The site on this bacterial thioesterase domain-containing protein poses a mixed chemical problem. Nonpolar side chains lie among charged groups and exposed backbone across helices, strands and loops, so a binder has to cover greasy surface without leaving buried polar atoms unpaired.

Target sequence: MSIIELLGLKTTLISAEKTIVSVSVSDKLMQPYGIVHGGVNALLAETAASLGAKATLPPEYIPVGVDIQTHHLKAVSAGHLIATAEPINIGHSIQVWSVTIHEQTANIVTSFSTVTIKCQKNNK

Starting antibody Fv: VH: EVQLVQSGAEVKKPGESLKISCKGSGYKFTDYSIGWVRQMPGKGLEWMGIIDPFFDYTRYSPSFQGQVTISADKSITTAYLQWSSLKASDTAMYYCARGRGRRYGFNAGLWGQGTLVTVSS VL: DIVMTQTPLSSPVTLGQPASISCRSSQSLVYFVNFNLLSWLQQRPGQPPRLLIYEVSNRASGVPDRFSGSGAGTDFTLKISRVEAEDVGVYYCMQGLELPGTFGGGTKVEIK

Modelled complex:
């Protein structure tokens, strides 16, 4: 069972221009003090950016994460987290994506990330 | 307006070479893959292969590998389908198609008008 | 290669009646979780194909509401709620998961 399946990640849009990944807040996401673990923000951001990057690539290429910078802006204890990834730059070798995470019910931004992706050709 | 315009119909003899074209206009050519589709008389659609002009990447369906050449010229936003030696069995309608979005999930959202190729002795 | 199987091969329909076309793939068309890469095309007599439905259920621009798509995984359906004379033609499903794609064999819709 992948971490995608284990945590119940879903998507409503995958494209080179915008990719949306979401998750319902549940006990599986919590740190001991009853708020979502900050690492979930990075996980959602990496996932959304990688799906967006893959959408720009031929099948011989895979997106490989190089770097992620995540800002944890507000604590979340309930609701739904929506990660929206948009490209900053799509190059032949390197792509940079911005990812904004908001909580749906309050409609507030809870995290922001930049994700650097390497476009790696798989020789098969 | 966003469109794919193909070269005109061709009448050829077996053994001759041929290069037909598909010009994309109204969009950024390198943002999309272009595929070629064959439709033999009275038959269904078959993908022949695709080209990604940004990555200079070409992929053929197995039954067409080595049978045709797919290429593109980015400077004139044109994709090509090419035979070195035509056979009578190459008689068909040939379409070019582009995805609705960039490269992923090639959904053939835009089609050329078709190029009829007739190969007879 | 992913094999796409359509049924029926021919669908003669009385004007104003519904039509339903089935498409089955040899492999799952799930790209990510609930996102499936299945399209439906229409080819009217003497015309190039055109996109009707993308990503299972999204109508392309200019496609009437009477066309709808559904399904997931390996089983997909195109429905025409009320067939009109202009709907005569051949309908193809197409997988976009493995490039280049693969077409179904086609279903001819005609007025009886």
């Amino acid at each position: 069972m992948s971490i995608i399946e284990l945590l119940g990640l879903k998507t409503t849009l995958i494209s080179a221009e915008k990719t949306i990944v979401s998750v319902s807040v549940s006990d599986k996401l919590m740190q001991p003090y009853g708020i979502v673990h900050g690492g979930v923000n990075a996980l959602l951001a990496e996932t959304a950016a990688s799906l967006g990057a893959k959408a720009t690539l031929p099948p011989e290429y895979i997106p490989v994460g190089v770097d992620i910078q995540t800002h944890h802006l507000k604590a979340v204890s309930a609701g739904h987290l929506i990660a929206t990834a948009e490209p900053i730059n799509i190059g032949h070798s390197i792509q940079v994506w911005s990812v904004t995470i908001h909580e749906q019910t309050a409609n507030i931004v809870t995290s922001f990330s930049t994700v650097t992706i390497k476009c790696q050709k798989n020789n098969k | 307006e966003v469109q794919l315009v193909q070269s005109g119909a061709e009448v050829k003899k077996p053994g001759e070479s041929l290069k037909i074209s598909c010009k994309g206009s109204g969009y950024k050519f390198t943002d999309y893959s272009i595929g070629w589709v064959r439709q033999m008389p009275g038959k269904g659609l078959e993908w022949m292969g695709i080209i990604d002009p940004f990555f200079d990447y070409t992929r053929y369906s197995p039954s067409f590998q080595g049978q045709v050449t797919i290429s593109a010229d980015k400077s004139i936003t044109t994709a090509y389908l090419q035979w070195s030696s035509l056979k009578a069995s190459d008689t068909a309608m040939y379409y070019c198609a582009r995805g609705r979005g960039r490269r992923y999930g090639f959904n053939a959202g835009l089609w050329g008008q078709g190029t009829l190729v007739t190969v007879s002795s | 290669d992913i094999v796409m199987t359509q049924t029926p091969l021919s669908s003669p329909v009385t004007l104003g009646q519904p039509a339903s076309i089935s498409c089955r793939s040899s492999q799952s068309l799930v790209y990510f979780v609930n996102f499936n890469l299945l399209s439906w095309l229409q080819q009217r007599p003497g015309q190039p194909p055109r996109l009707l439905i993308y990503e299972v259920s999204n109508r392309a621009s200019g496609v009437p509401d009477r066309f709808s798509g559904s399904g997931a995984g390996t089983d997909f359906t195109l429905k025409i709620s009320r067939v009109e004379a202009e709907d005569v033609g051949v309908y193809y499903c197409m997988q976009g998961l493995e490039l280049p794609g693969t077409f179904g064999g086609g279903t001819k819709v005609e007025i009886k």

HC and LC mark the binder's heavy and light chains, and residues without a chain label belong to the target. Numbering is sequential along each chain and follows no antibody scheme. All structures and binding outcomes here are predictions from a modeled interface, not measurements. Each round modifies the baseline, the best design so far.

## Round 1: HC 33 and LC 33

In HC S33→Y + LC V33→T, the original serine has no stable contact, and the valine only grazes I4 and L9. The pair yields a binder predicted to grip the target more firmly than the starting design, and it becomes the baseline.

LC T33 rests against L9 and hydrogen-bonds to its backbone, while HC Y33 finds no steady partner. The threonine hydroxyl is a plausible contributor, but neither substitution is tested alone.

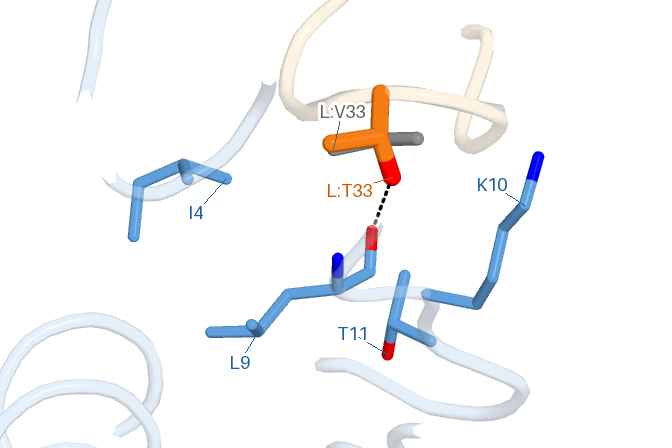
LC V33→T beside I4, L9, K10 and T11, with the old side chain gray, the new one orange and target residues blue. These views use one predicted model apiece and draw its polar contacts as dashes; the discussion ignores those that don't recur across predictions.

## Round 2: LC 35

LC F35→G removes a ring lying against T11, L13 and I14. Per the model, it probably lowers affinity sharply, and the baseline stands.

The variant cannot be placed reliably on the target. Lost nonpolar cover and a more flexible loop are both possible causes.

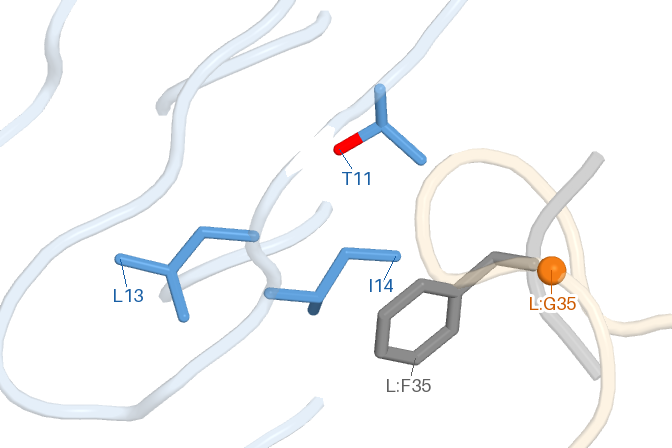
LC F35→G, overlaid on the earlier design's pose, with T11, L13 and I14.

## Round 3: HC 52

HC D52→Y replaces an aspartate that scarcely reaches P58. When it is applied, contact with the target should strengthen, and the tyrosine is carried forward.

HC Y52 lies against T56 and P58 and hydrogen-bonds to the T56 backbone. Elsewhere, HC Y104 gains a backbone hydrogen bond with I14. Tyrosine probably suits this spot by offering both a flat face to proline and a far-reaching hydroxyl.

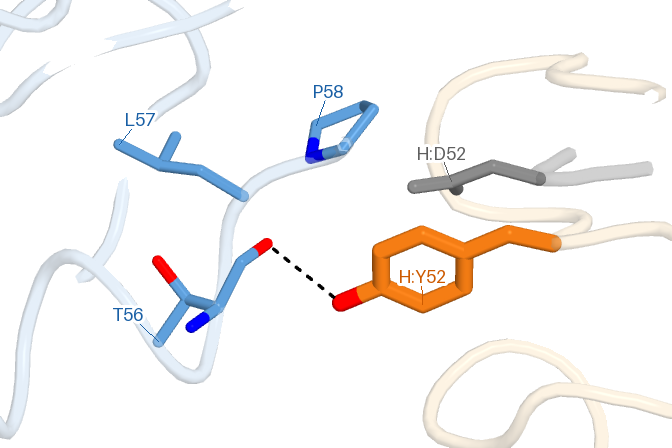
HC D52→Y with T56, L57 and P58.

## Round 4: HC 55 and HC 102

HC F55→M + HC R102→V replaces a ring touching L57, P58, Y61 and H92, and an arginine that contacts E17 and pairs backbones with A16. Placed in the baseline, the pair shifts predicted binding very unfavorably and is dropped.

Methionine misses H92, and valine merely brushes A55. HC Y104 loses its hold on I14, K54 and A55, which a new salt bridge from HC R100 to E17 apparently cannot offset. Either substitution could be responsible.

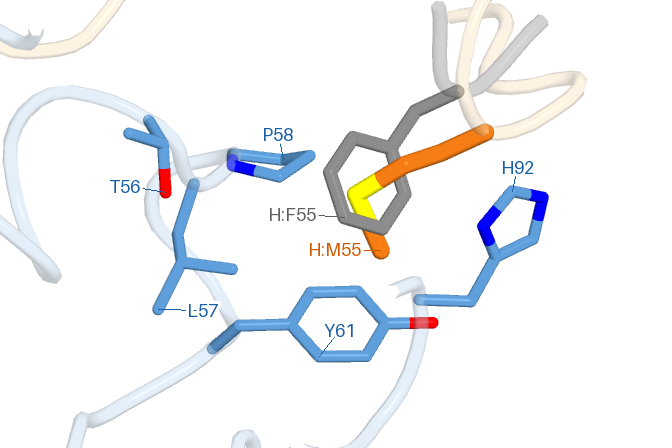
HC F55→M with T56, L57, P58, Y61 and H92.

## Round 5: HC 55

HC F55→L changes only the ring that meets L57, P58, Y61 and H92. On this prediction, it would make binding weaker, so phenylalanine stays.

Leucine retains P58 and H92 but misses L57 and Y61. Hydrophobicity alone seems insufficient without the ring's breadth.

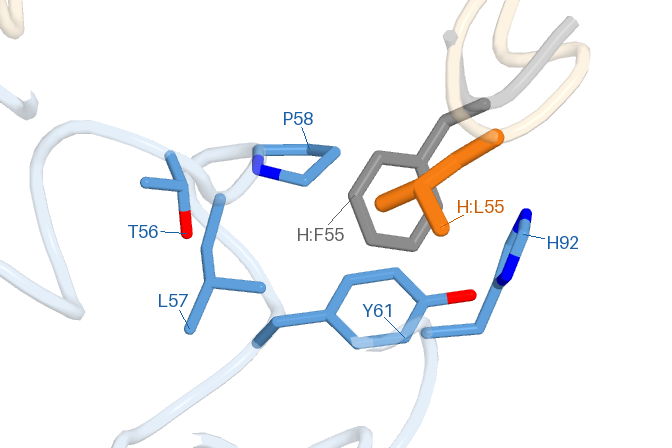
HC F55→L with T56, L57, P58, Y61 and H92.

## Round 6: HC 55 and HC 104

HC F55→R + HC Y104→F alters that same ring and a tyrosine that touches I14, K54 and A55. The resulting binder is expected to grip less firmly than the baseline and is set aside.

Arginine hydrogen-bonds to the H92 backbone but, like leucine, leaves L57 and Y61. HC F104 only skims A55, without the backbone bond to I14. Thinner packing may explain the loss, though this round cannot apportion it.

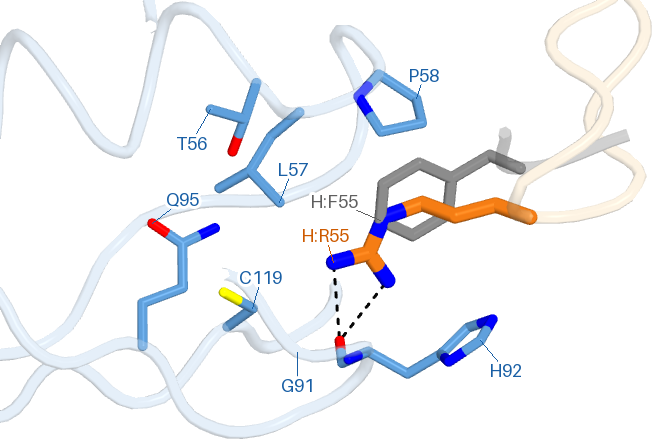
HC F55→R with nearby residues including L57, P58, G91 and H92.

## Round 7: HC 52

HC Y52→Q replaces the tyrosine that covers T56 and P58 and bonds to the T56 backbone. The model suggests that this lowers affinity, and tyrosine is retained.

Glutamine makes no lasting contact, and neighboring HC F54 loses its hydrogen bond to H92. A polar group apparently achieves little here without a ring to position it.

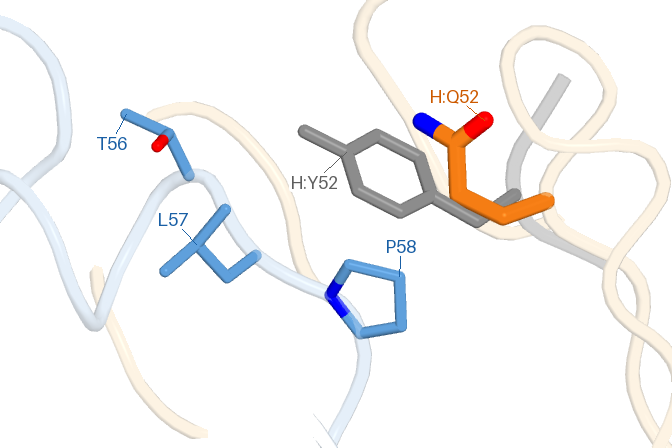
HC Y52→Q with T56, L57 and P58.

## Round 8: HC 103 and LC 33

HC R103→L + LC T33→S exchanges an arginine touching S15 and the threonine that rests on and bonds to L9. With both applied, contact with the target should weaken, so neither is kept.

Leucine finds no stable partner, while serine preserves the hydrogen bond but not the packing. The bonds from HC Y52 to T56 and HC R102 to A16 also disappear, so part of the cost may be indirect.

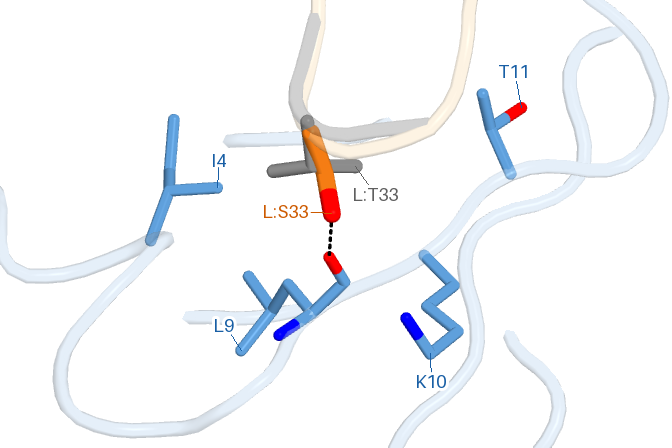
LC T33→S with I4, L9, K10 and T11.

## Round 9: LC 34

LC N34→Q lengthens an amide side chain that touches K10 and hydrogen-bonds to the T11 backbone. In the baseline, it shifts computed binding unfavorably and is not adopted.

The T11 bond survives, but K10 contact goes, as does the HC Y104 backbone bond to I14. Accommodating the extra methylene may nudge the surrounding loops out of place.

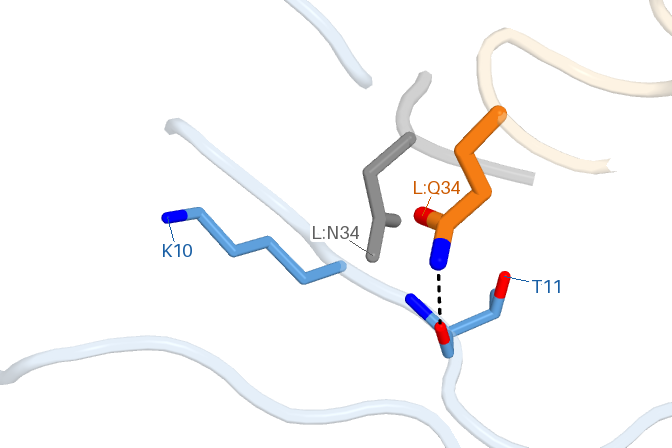
LC N34→Q with K10 and T11.

## Round 10: LC 32

LC F32→Q replaces a ring nestled among I4, L9, K10, T11, T47 and L51. On this prediction, binding would be weaker, and the baseline holds.

Glutamine touches only I14 and L51, and HC Y104 loses contacts too. A polar amide is probably a poor filler for this largely nonpolar pocket.

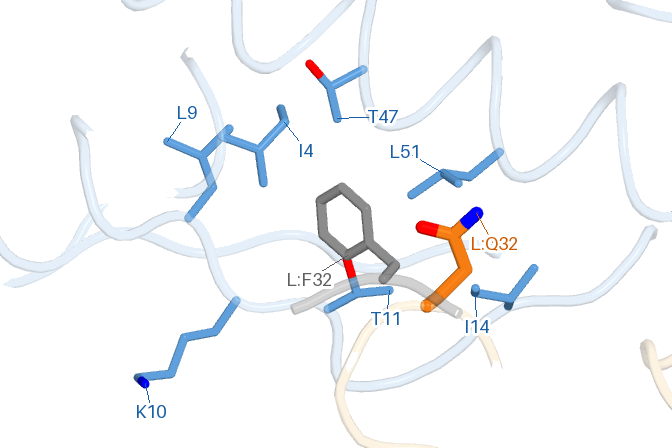
LC F32→Q with I4, L9, K10, T11, I14, T47 and L51.

## Round 11: HC 104 and LC 32

HC Y104→L + LC F32→M replaces the ring on I14, K54 and A55 and the ring in the pocket by I4 and L51. This yields a binder predicted to grip far less firmly, and it is discarded.

Leucine keeps only I14 packing, without the backbone bond, and methionine keeps only I4 and L51. Both are hydrophobic, which suggests that aromatic shape matters at one or both positions.

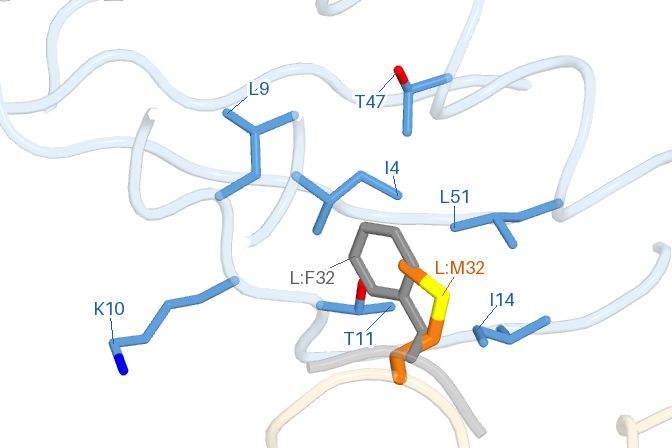
LC F32→M with I4, L9, K10, T11, I14, T47 and L51.

## Round 12: HC 33 and HC 54

In HC Y33→F + HC F54→R, the outgoing tyrosine lightly touches L57, P58 and P59, while the outgoing phenylalanine meets H92 through packing and a backbone hydrogen bond. Per the model, the pair probably boosts affinity, and both enter the baseline.

HC F33 remains peripheral. HC R54 trades H92 for a hydrogen bond to the I90 backbone, and HC Y52 gains L57, although LC T33 loses its L9 packing. The benefit could come from the new bond, better seating of HC Y52, or both.

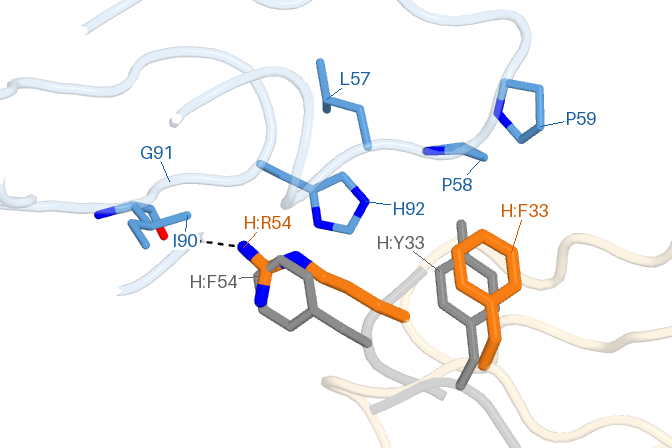
HC Y33→F + HC F54→R with L57, P58, P59, I90, G91 and H92.

## Round 13: HC 55

HC F55→K puts lysine in place of the ring spanning L57, P58, Y61 and H92. Once it is applied, contact with the target should weaken greatly, so the baseline is unchanged.

Lysine touches only P58, and the recently gained L57 and I90 contacts of its neighbors vanish. The ring may both cover this patch and brace its own loop.

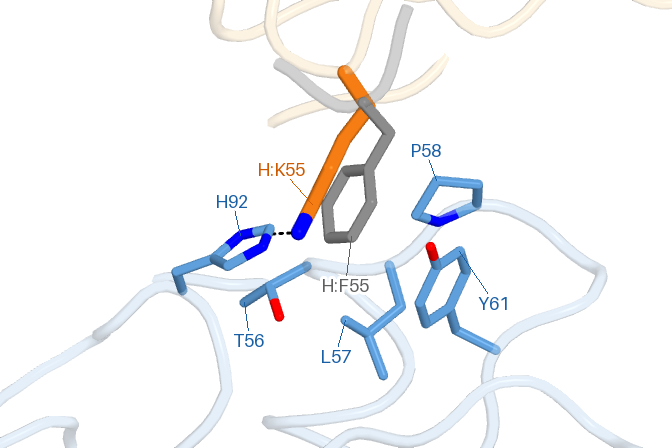
HC F55→K with T56, L57, P58, Y61 and H92.

## Round 14: HC 104

HC Y104→F removes the hydroxyl from the ring against I14, K54 and A55. Placed in the baseline, it leaves predicted binding about where it was, and tyrosine stays.

Phenylalanine keeps the same packing and the backbone bond to I14, so the hydroxyl looks dispensable. This points toward HC F55→R as the liability in round 6, though the baseline there differs.

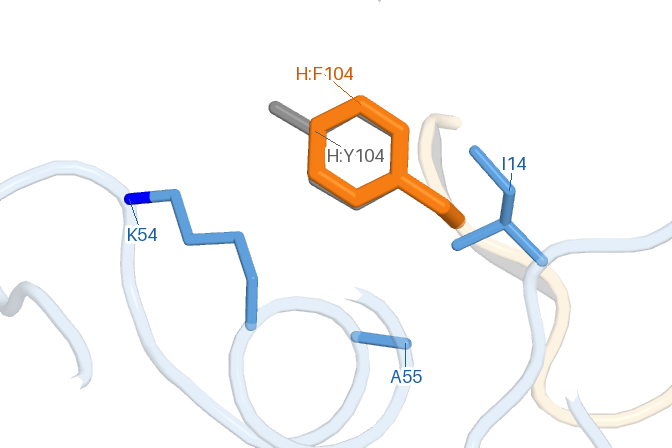
HC Y104→F with I14, K54 and A55.

## Round 15: LC 31 and LC 35

LC Y31→R + LC F35→I replaces a tyrosine on I14 and L51 and a phenylalanine on T11 and I14. On this prediction, the pair would make binding much weaker, and it is not kept.

Arginine hardly reaches L51, and isoleucine holds only T11. Neither covers I14, a likely cost that cannot be assigned to one substitution.

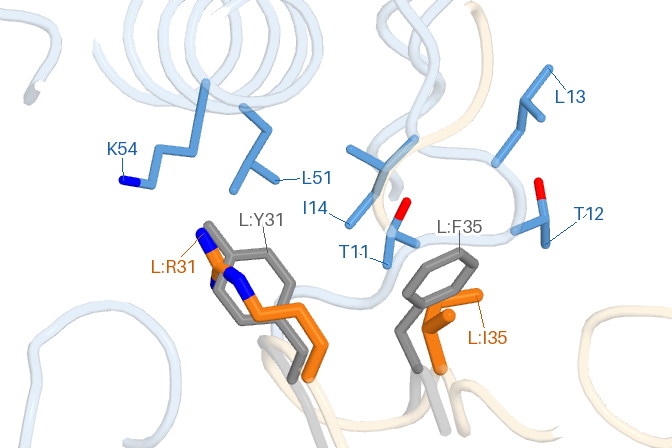
LC Y31→R + LC F35→I with T11, T12, L13, I14, L51 and K54.

## Round 16: LC 32 and LC 33

LC F32→E + LC T33→Y changes the pocket-filling ring and the threonine bonded to the L9 backbone. The modeled binder grips far less firmly than the baseline, which remains in place.

Glutamate forms a salt bridge with K54 and touches I14 and L51, but leaves most of the pocket. Tyrosine meets E5 and loses the L9 bond. The new charge pair apparently cannot repay these losses.

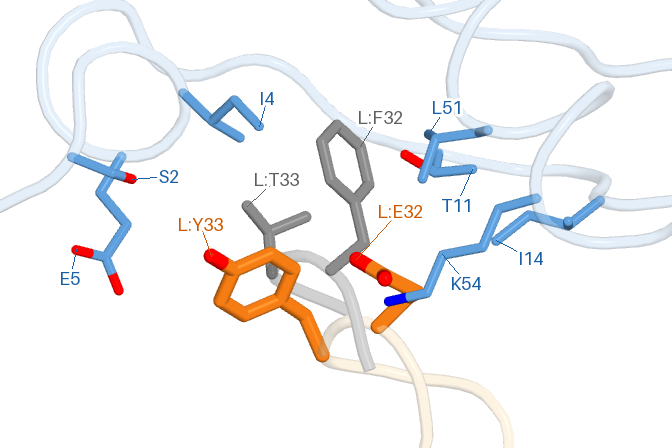
LC F32→E + LC T33→Y with S2, I4, E5, T11, I14, L51 and K54.

## Round 17: HC 52 and LC 31

HC Y52→L + LC Y31→W replaces the tyrosine on T56, L57 and P58 and the one on I14 and L51. According to the model, this probably lowers affinity substantially, and neither is adopted.

Leucine retains only P58 and cannot supply the T56 hydrogen bond. Tryptophan leaves I14 and L51 for K54. Too little reach at one position and too much bulk at the other may both contribute.

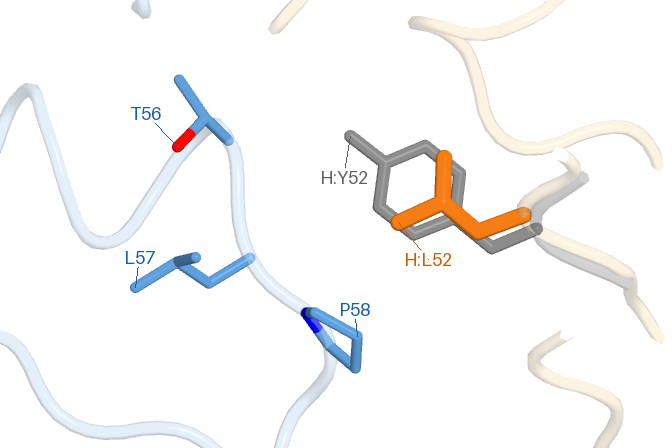
HC Y52→L with T56, L57 and P58.

## The resulting design and what the predictions favor

The best design overall comes from round 12: VH: EVQLVQSGAEVKKPGESLKISCKGSGYKFTDYFIGWVRQMPGKGLEWMGIIYPRFDYTRYSPSFQGQVTISADKSITTAYLQWSSLKASDTAMYYCARGRGRRYGFNAGLWGQGTLVTVSS VL: DIVMTQTPLSSPVTLGQPASISCRSSQSLVYFTNFNLLSWLQQRPGQPPRLLIYEVSNRASGVPDRFSGSGAGTDFTLKISRVEAEDVGVYYCMQGLELPGTFGGGTKVEIK

It carries HC S33→F + HC D52→Y + HC F54→R + LC V33→T. It is predicted to bind far better than the start, with a confidently modeled interface.

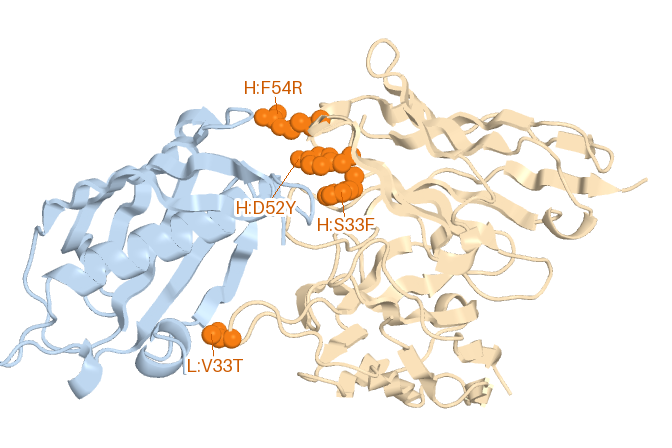
The final complex, with the target pale blue, the binder pale orange and side chains that differ from the start as orange spheres.

The predictions favor aromatic rings on the target's nonpolar patches. Around P58, they favor tyrosine at HC 52, the only gain traced to a single substitution, and phenylalanine at HC 55. On the other side of the site, they favor phenylalanine at LC 32 in the pocket by I4 and L51, and at LC 35 over T11 and I14. HC 104 accepts tyrosine or phenylalanine. Tyrosine also appears preferable at LC 31, though only paired substitutions test it.

Around these rings, the favored design uses polar side chains that reach the target's backbone: LC T33 to L9, LC N34 to T11 and HC R54 to I90. Asparagine fares better than the longer glutamine at LC 34. Support for LC T33, HC R54 and HC F33, and for keeping HC R102 and HC R103, comes only from pairs.

The predictions argue against replacing the central rings with aliphatic, polar or charged side chains, or with glycine. Variants that gain a salt bridge or hydrogen bond while giving up one of those rings are still predicted to bind less well.